A nanobody against serine acetyltransferase

A loop proline of serine acetyltransferase offered its nonpolar ring to the binder, amid polar neighbours that included an aspartate and a serine. The binder was a 123-residue nanobody. All structures and binding effects described here were computed, and none was measured.

Target sequence: MSHRGAVIINPKTVIGDNINIATGVTIGQTNRGEKQGCPVIGNRVWIGTNAVIVGKITIGDDVLIAPNSYVNVDIPSHSVVVGNPAKIMPRENATEGYINNIV

Starting nanobody: QVQLQESGGGLVQPGGSLRLSCAASGDTFNIFSVGWYRQAPGHQRELVAVKMRDGIAYYTESVKGRFTISRDNARKMVYLQMNSLKPEDTAVYYCNAEARIPDGGYPRPESYWGQGTQVTVSS

Computed backbone of the complex, before any changes:
Amino acid sequence: MSHRGAVIINPKTVIGDNINIATGVTIGQTNRGEKQGCPVIGNRVWIGTNAVIVGKITIGDDVLIAPNSYVNVDIPSHSVVVGNPAKIMPRENATEGYINNIV
Amino acid sequence: QVQLQESGGGLVQPGGSLRLSCAASGDTFNIFSVGWYRQAPGHQRELVAVKMRDGIAYYTESVKGRFTISRDNARKMVYLQMNSLKPEDTAVYYCNAEARIPDGGYPRPESYWGQGTQVTVSS
């Protein structure tokens, strides 16, 4: 079932290691304004179903992006991100238990 | 690259206040967030506060309402004002900056750290 609700990623996007991208996710560019460009995404980022990540923004490491989130601002490392507009909540080990963590 | 140096740590009584400073030098143009982390003995390092380039600040719950992160871009300084200090705030505090650095035609995020400054809250 991994291909229902396609994942769309602009090829200019930079994505780090240990990334989980759920179905329906869009990672794309913004074509005008101060944030014209594509996202850069760090390591250990979990991106939930139908999340949208757009523009010349930087997402750090250890970030959990909840389903249906709309992200068009920079996200610091160690964050949980929810909603539209996105609410950023600092959280150490934000992706623990979500990205291939075997305890 | 970016170098960070903290200052302002020390010993303070419960209920007291302390202001930490972090001087940034080097190529600071691409920094998109600045922040403070802390690590107490026997614990993992934890985020305390972060301030984004757009000016929005975020805080961990245990310090919300007591700590304020601020930034002086002209002086390349980051500050953490710590009020109503508690013994559980005792830790080494680290300044952090995150930057979007070009690499081979594609930018990538990088993180920079200071050496830390000790804060001790004790009666």

Numbering is sequential along each chain and follows no antibody scheme. The proline, target P76, lay against binder V50 and M52 of CDR2. Binder F32 of CDR1 spanned target T58 and D74, while CDR3 reached target V14, V40, T58 and S77. Each mutant was made from, and compared with, the best design so far, called the parent.

1. Introducing F32→H was predicted to lower binding sharply. The phenylalanine had rested on target T58 and D74, whereas the mutant could not be placed reliably. The smaller, more polar histidine may have covered that patch less well. The starting design remained the parent.

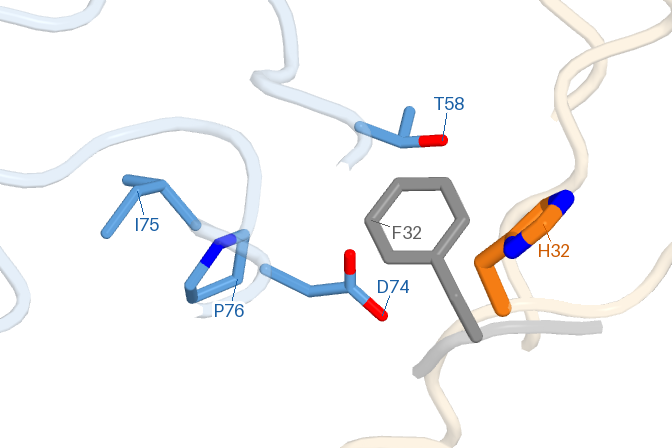
F32→H beside target T58, D74, I75 and P76, with the old side chain gray, the new one orange and target residues blue. In every panel, a dashed line is a polar contact in that particular model; only those that persist from model to model count as bonds in the text.

2. F29→S with S33→A was expected to strengthen the complex, and both CDR1 substitutions were carried forward. Binder position 29 made no lasting contact in either form, and position 33 only grazed target P76 before and after. The contacts did not explain the gain.

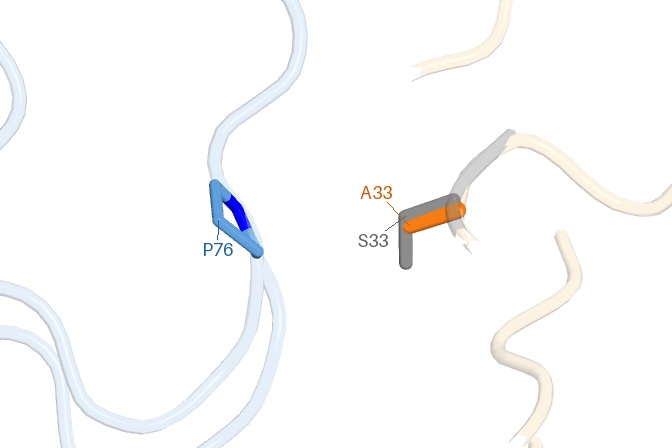
S33→A beside target P76.

3. The variant with N30→G, I56→N, P102→T and S111→N seemed, in the model, to bind more strongly than the parent, and replaced it. Only N111, in CDR3, reached the target, brushing D61 and S77. Elsewhere, binder R100 gained packing against target K56. No single substitution could be credited.

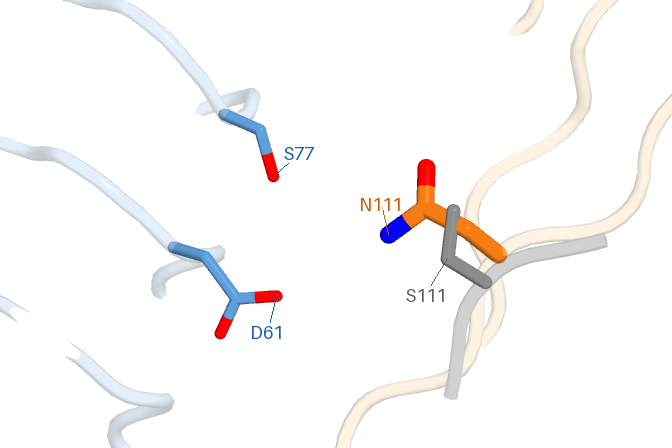
S111→N with target D61 and S77.

4. The affinity of the F32→H, M52→R variant was estimated to be lower than the parent's. This time histidine kept the contacts with target T58 and D74. Methionine had lain on target D74 and P76; arginine lay on V73, P76 and I88 and hydrogen-bonded to the D74 backbone. However, binder R100 lost its hydrogen bond to target T58, and binder P109 left target G42 and T58. These CDR3 losses may have outweighed the gains.

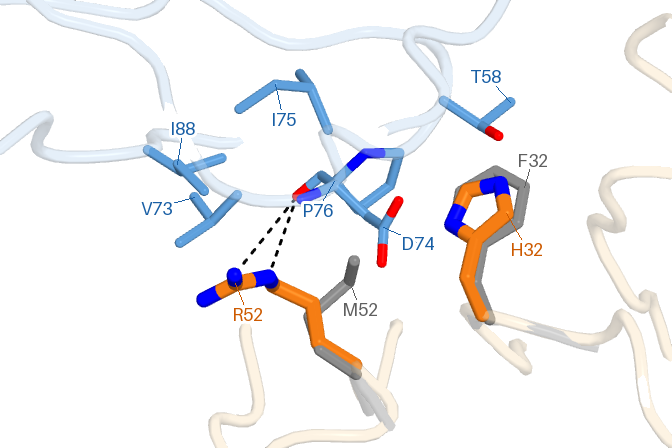
M52→R and F32→H among target T58, V73, D74, P76 and I88.

5. Grafting F32→M and Y59→P onto the parent loosened its predicted grip. Methionine still met target T58 and D74, and binder position 59 still skimmed target P90, so the contacts offered no explanation. Losing the rigid aromatic ring may have mattered, or proline may have strained the CDR2 backbone.

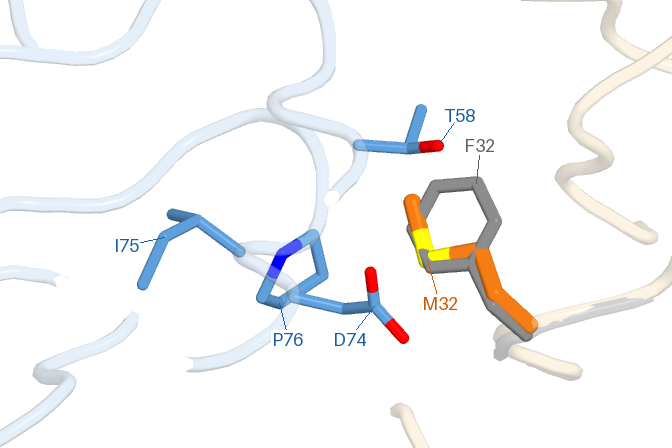
F32→M against target T58, D74, I75 and P76.

6. In mutant R108→E, computed binding was greatly diminished. The CDR3 arginine had only brushed target V40, and glutamate made no stable contact, yet the nanobody shifted. Binder D54 gained a salt bridge to target K35 but approached the like charge of target D74, while binder F32, Y37 and E98 lost packing on target D74, H78 and P76, respectively. The charge reversal apparently acted indirectly.

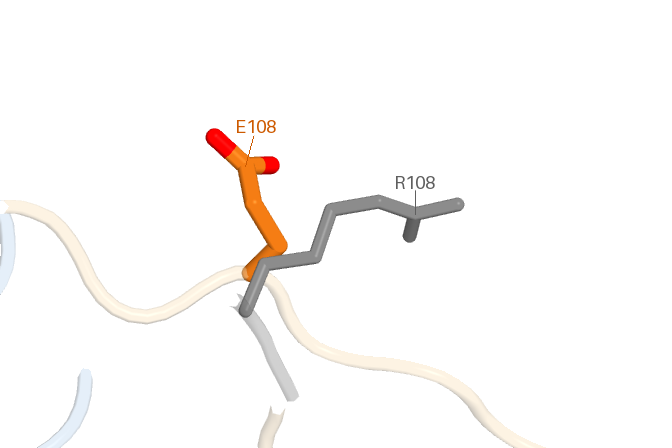
R108→E, with the parent laid onto the mutant's pose and no target residue near enough to draw.

7. Introducing E110→A was predicted to leave binding essentially intact. Neither side chain engaged the target steadily, which suggested that this CDR3 charge was dispensable. The parent was retained.

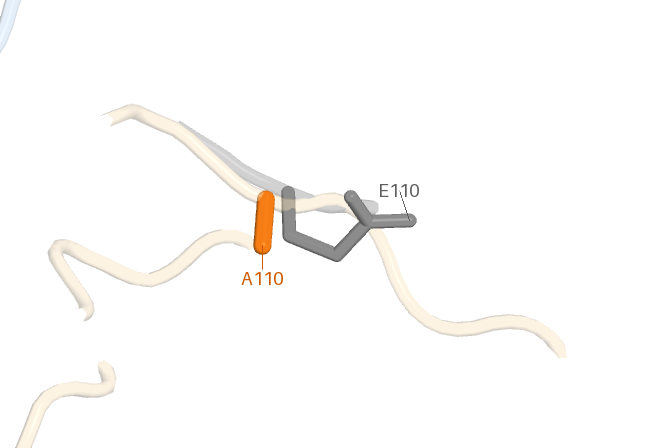
E110→A, with no target residue close enough to show.

8. Together, Y58→L, Y59→F, R100→K and R108→L were expected to weaken the complex severely. Lysine stayed against target V40 and T58 but lacked arginine's hydrogen bonds to T58 and to the backbone of C38 and I57. Binder position 58 traded target P90 for P76, position 59 remained marginal, and L108 met target V14. Lysine's amine cannot reproduce the broad bonding edge of a guanidinium group, a plausible cause that this mutant did not isolate.

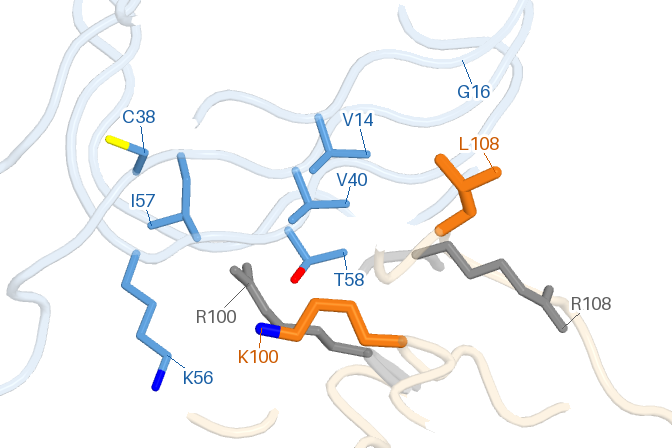
R100→K and R108→L with target V14, C38, V40, K56, I57 and T58.

9. The variant with Y59→F, R100→I, P107→L and R108→S seemed, by prediction, to bind far less strongly than the parent. No dependable arrangement emerged, so its contacts were unknown. Isoleucine could not have supplied the side-chain hydrogen bonds of binder R100, although the other substitutions may also have contributed.

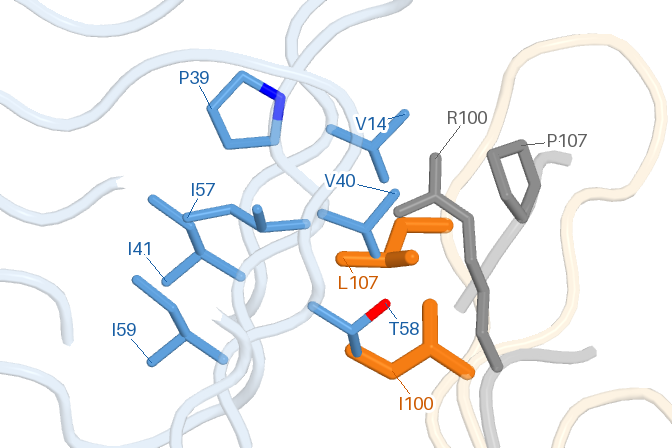
R100→I and P107→L laid onto the parent's pose, near target V14, V40, I57 and T58.

10. The P107→A variant's affinity was estimated to be close to that of the parent, which was kept. The CDR3 proline had sat against target V14 and V40, and alanine scarcely reached them. This small hydrophobic contact therefore appeared to contribute little.

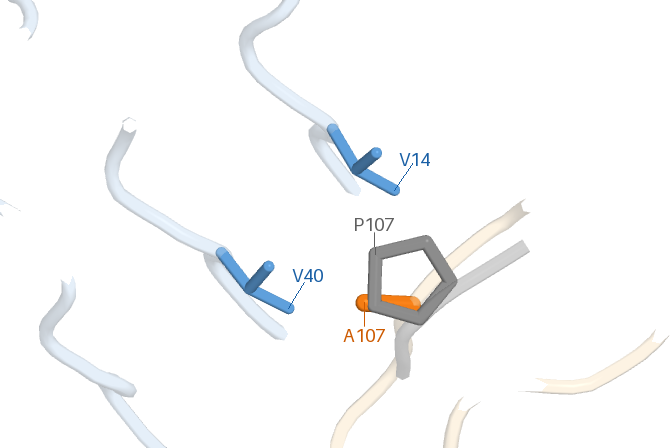
P107→A beside target V14 and V40.

11. Grafting F32→Y, R53→N, R100→L and P109→S onto the parent greatly loosened its modelled grip, and the mutant's placement was uncertain. In the parent, binder R53 formed a salt bridge with target D74, and the other three residues all touched target T58. Removing both positive charges while altering the packing around that threonine probably disturbed too much at once.

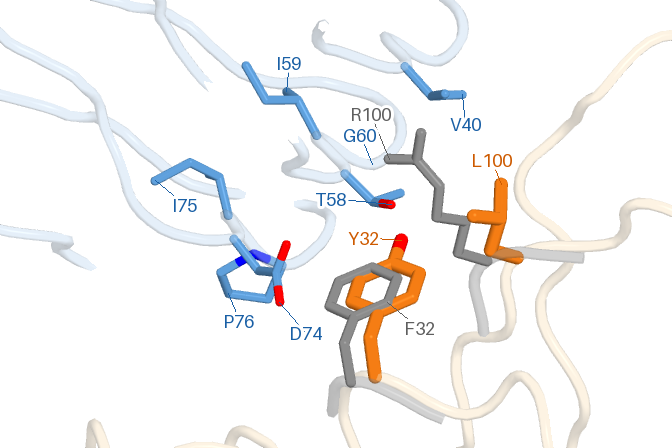
R100→L and F32→Y with target V40, T58, D74 and P76.

12. In the mutant with Y58→W and R108→N, predicted binding was diminished. Tyrosine had covered target I88 and P90, whereas tryptophan kept only P90, and asparagine found no steady partner. The nanobody moved, pairing its D54 with target K35 and drawing its V50 off target P76. The same salt bridge had appeared with R108→E, so the bulkier ring was not necessarily responsible.

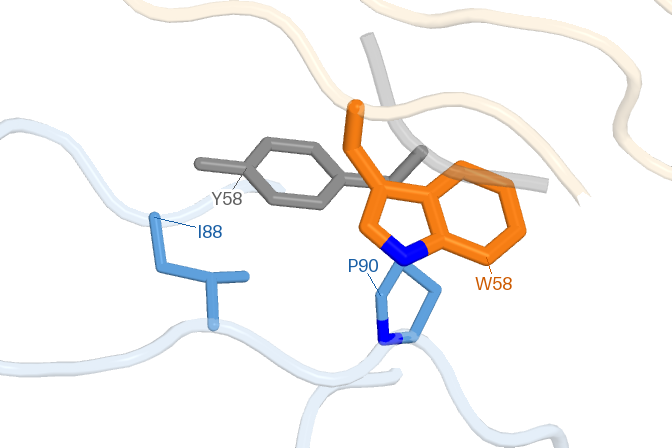
Y58→W beside target I88 and P90.

13. Introducing V50→W was predicted to raise binding, and this mutant became the parent. Valine had reached only target P76, whereas the indole spanned P76, I88 and P90. A broad aromatic face suits proline rings and aliphatic side chains, and fuller coverage of this patch probably explained the gain. Binder N111 also acquired a hydrogen bond to target S77, although some contacts lapsed, including binder Y58 with target I88 and binder Y37 with target H78.

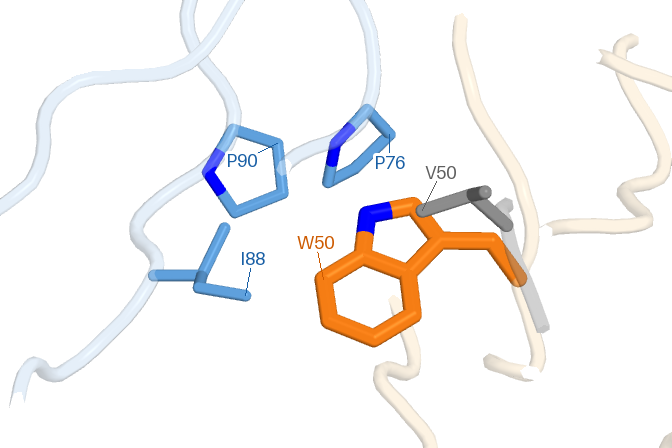
V50→W against target P76, I88 and P90.

14. D103→L was expected to leave the complex about unchanged, and it was not adopted. Neither residue held a contact from this CDR3 position, so the added hydrophobic group presumably had no target surface to bury.

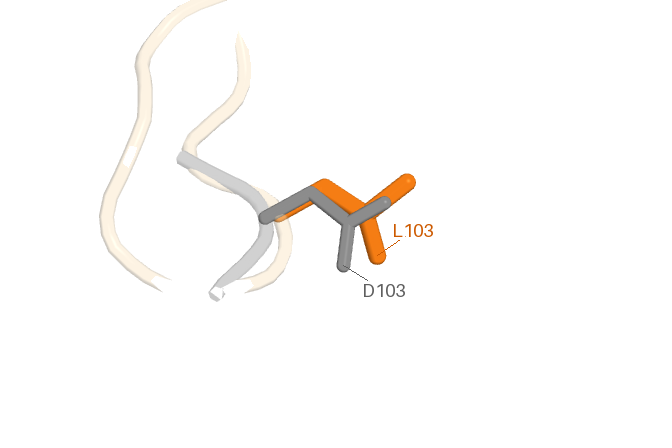
D103→L, with no target residue within drawing range.

15. The P109→K variant seemed, in the computation, to bind less strongly than the parent. The CDR3 proline had lain on target G42 and G60; lysine met T58 and G60 and formed a salt bridge with D61. Among other rearrangements, binder L47 left target P90 and binder N111 lost its bond to target S77. The ion pair may not have compensated for losing a compact ring that stiffened the loop.

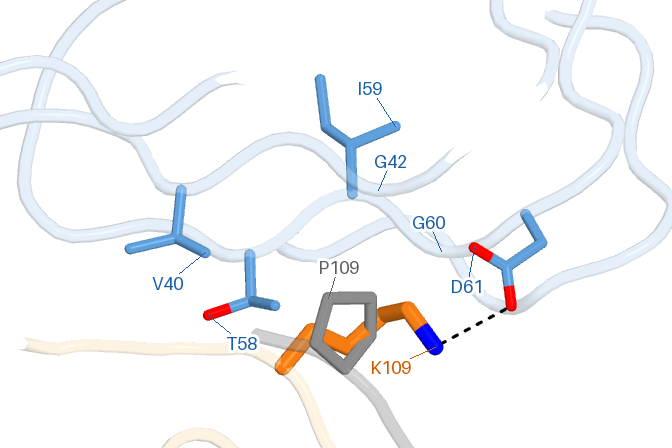
P109→K with target G42, T58, G60 and D61.

16. The affinity of the D103→L, E110→A variant was estimated to be close to the parent's. Both positions remained without steady contacts. Binder F32 gained target I75, binder P109 changed partners and binder N111 lost its bond to target S77, with little net effect. Substitutions that were neutral separately stayed neutral together, and the parent stood.

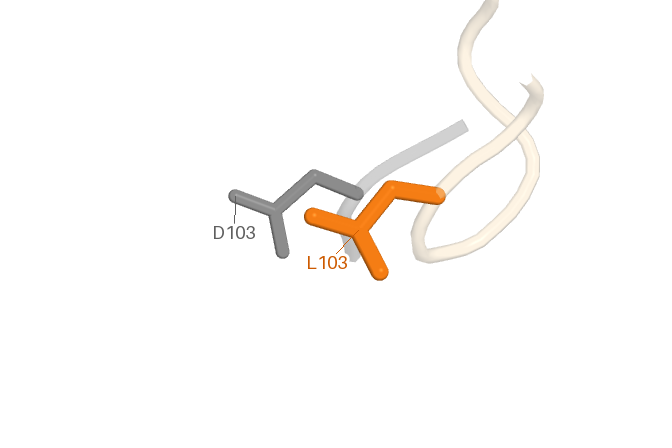
D103→L, with no target residue near enough to appear.

17. Grafting F32→L, Y58→M, R100→K and P109→T onto the parent loosened its computed grip. Lysine exchanged arginine's hydrogen bonds for one to the target K56 backbone and a salt bridge with target D74. Leucine traded target T58 for P76, threonine hydrogen-bonded to target T58, and methionine touched target P90 and E92. The nanobody shifted, however, and its W50 came off target P76 and I88, a loss that the new polar contacts apparently did not repay.

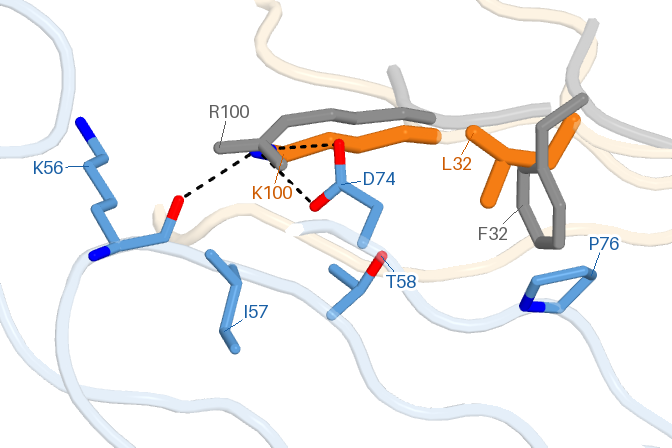
R100→K and F32→L near target K56, I57, T58, D74 and P76, with the parent laid onto the mutant's pose.

18. In mutant A57→E, predicted binding was roughly preserved. This CDR2 position had no persistent contact before or after, which probably left the new charge without a partner. The substitution was not kept.

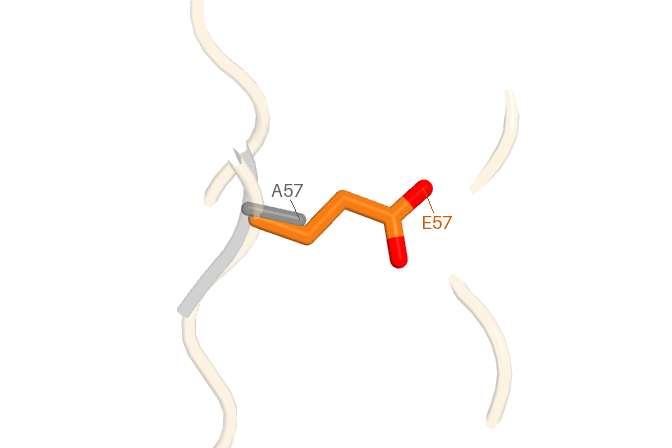
A57→E, with no target residue close enough to draw.

The best design overall was mutant 13, which carried F29→S, N30→G, S33→A, V50→W, I56→N, P102→T and S111→N. It was predicted to bind far better than the starting nanobody, and its interface was modelled with confidence.

Final nanobody: QVQLQESGGGLVQPGGSLRLSCAASGDTSGIFAVGWYRQAPGHQRELVAWKMRDGNAYYTESVKGRFTISRDNARKMVYLQMNSLKPEDTAVYYCNAEARITDGGYPRPENYWGQGTQVTVSS

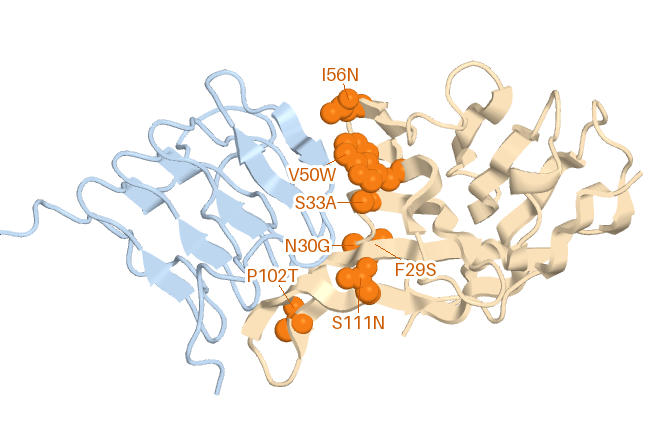
The whole final complex, with the target pale blue, the binder pale orange and side chains that differ from the start as orange spheres.

The predictions favored broad nonpolar coverage of target P76, I88 and P90, supplied by tryptophan at binder position 50 and flanked by L47, M52 and Y58. Around target T58, they favored phenylalanine at binder position 32, a hydrogen-bonding arginine at 100 and a compact proline at 109, although R100 was only ever replaced alongside other residues. The polar side chains of binder E98 and N111 served target S77. Binder positions 57, 103, 107 and 110 tolerated the single substitutions tried. The predictions disfavored histidine at 32, lysine at 109 and glutamate at 108, where arginine was best retained despite its scant contact. New salt bridges did not make up for disturbing the established packing.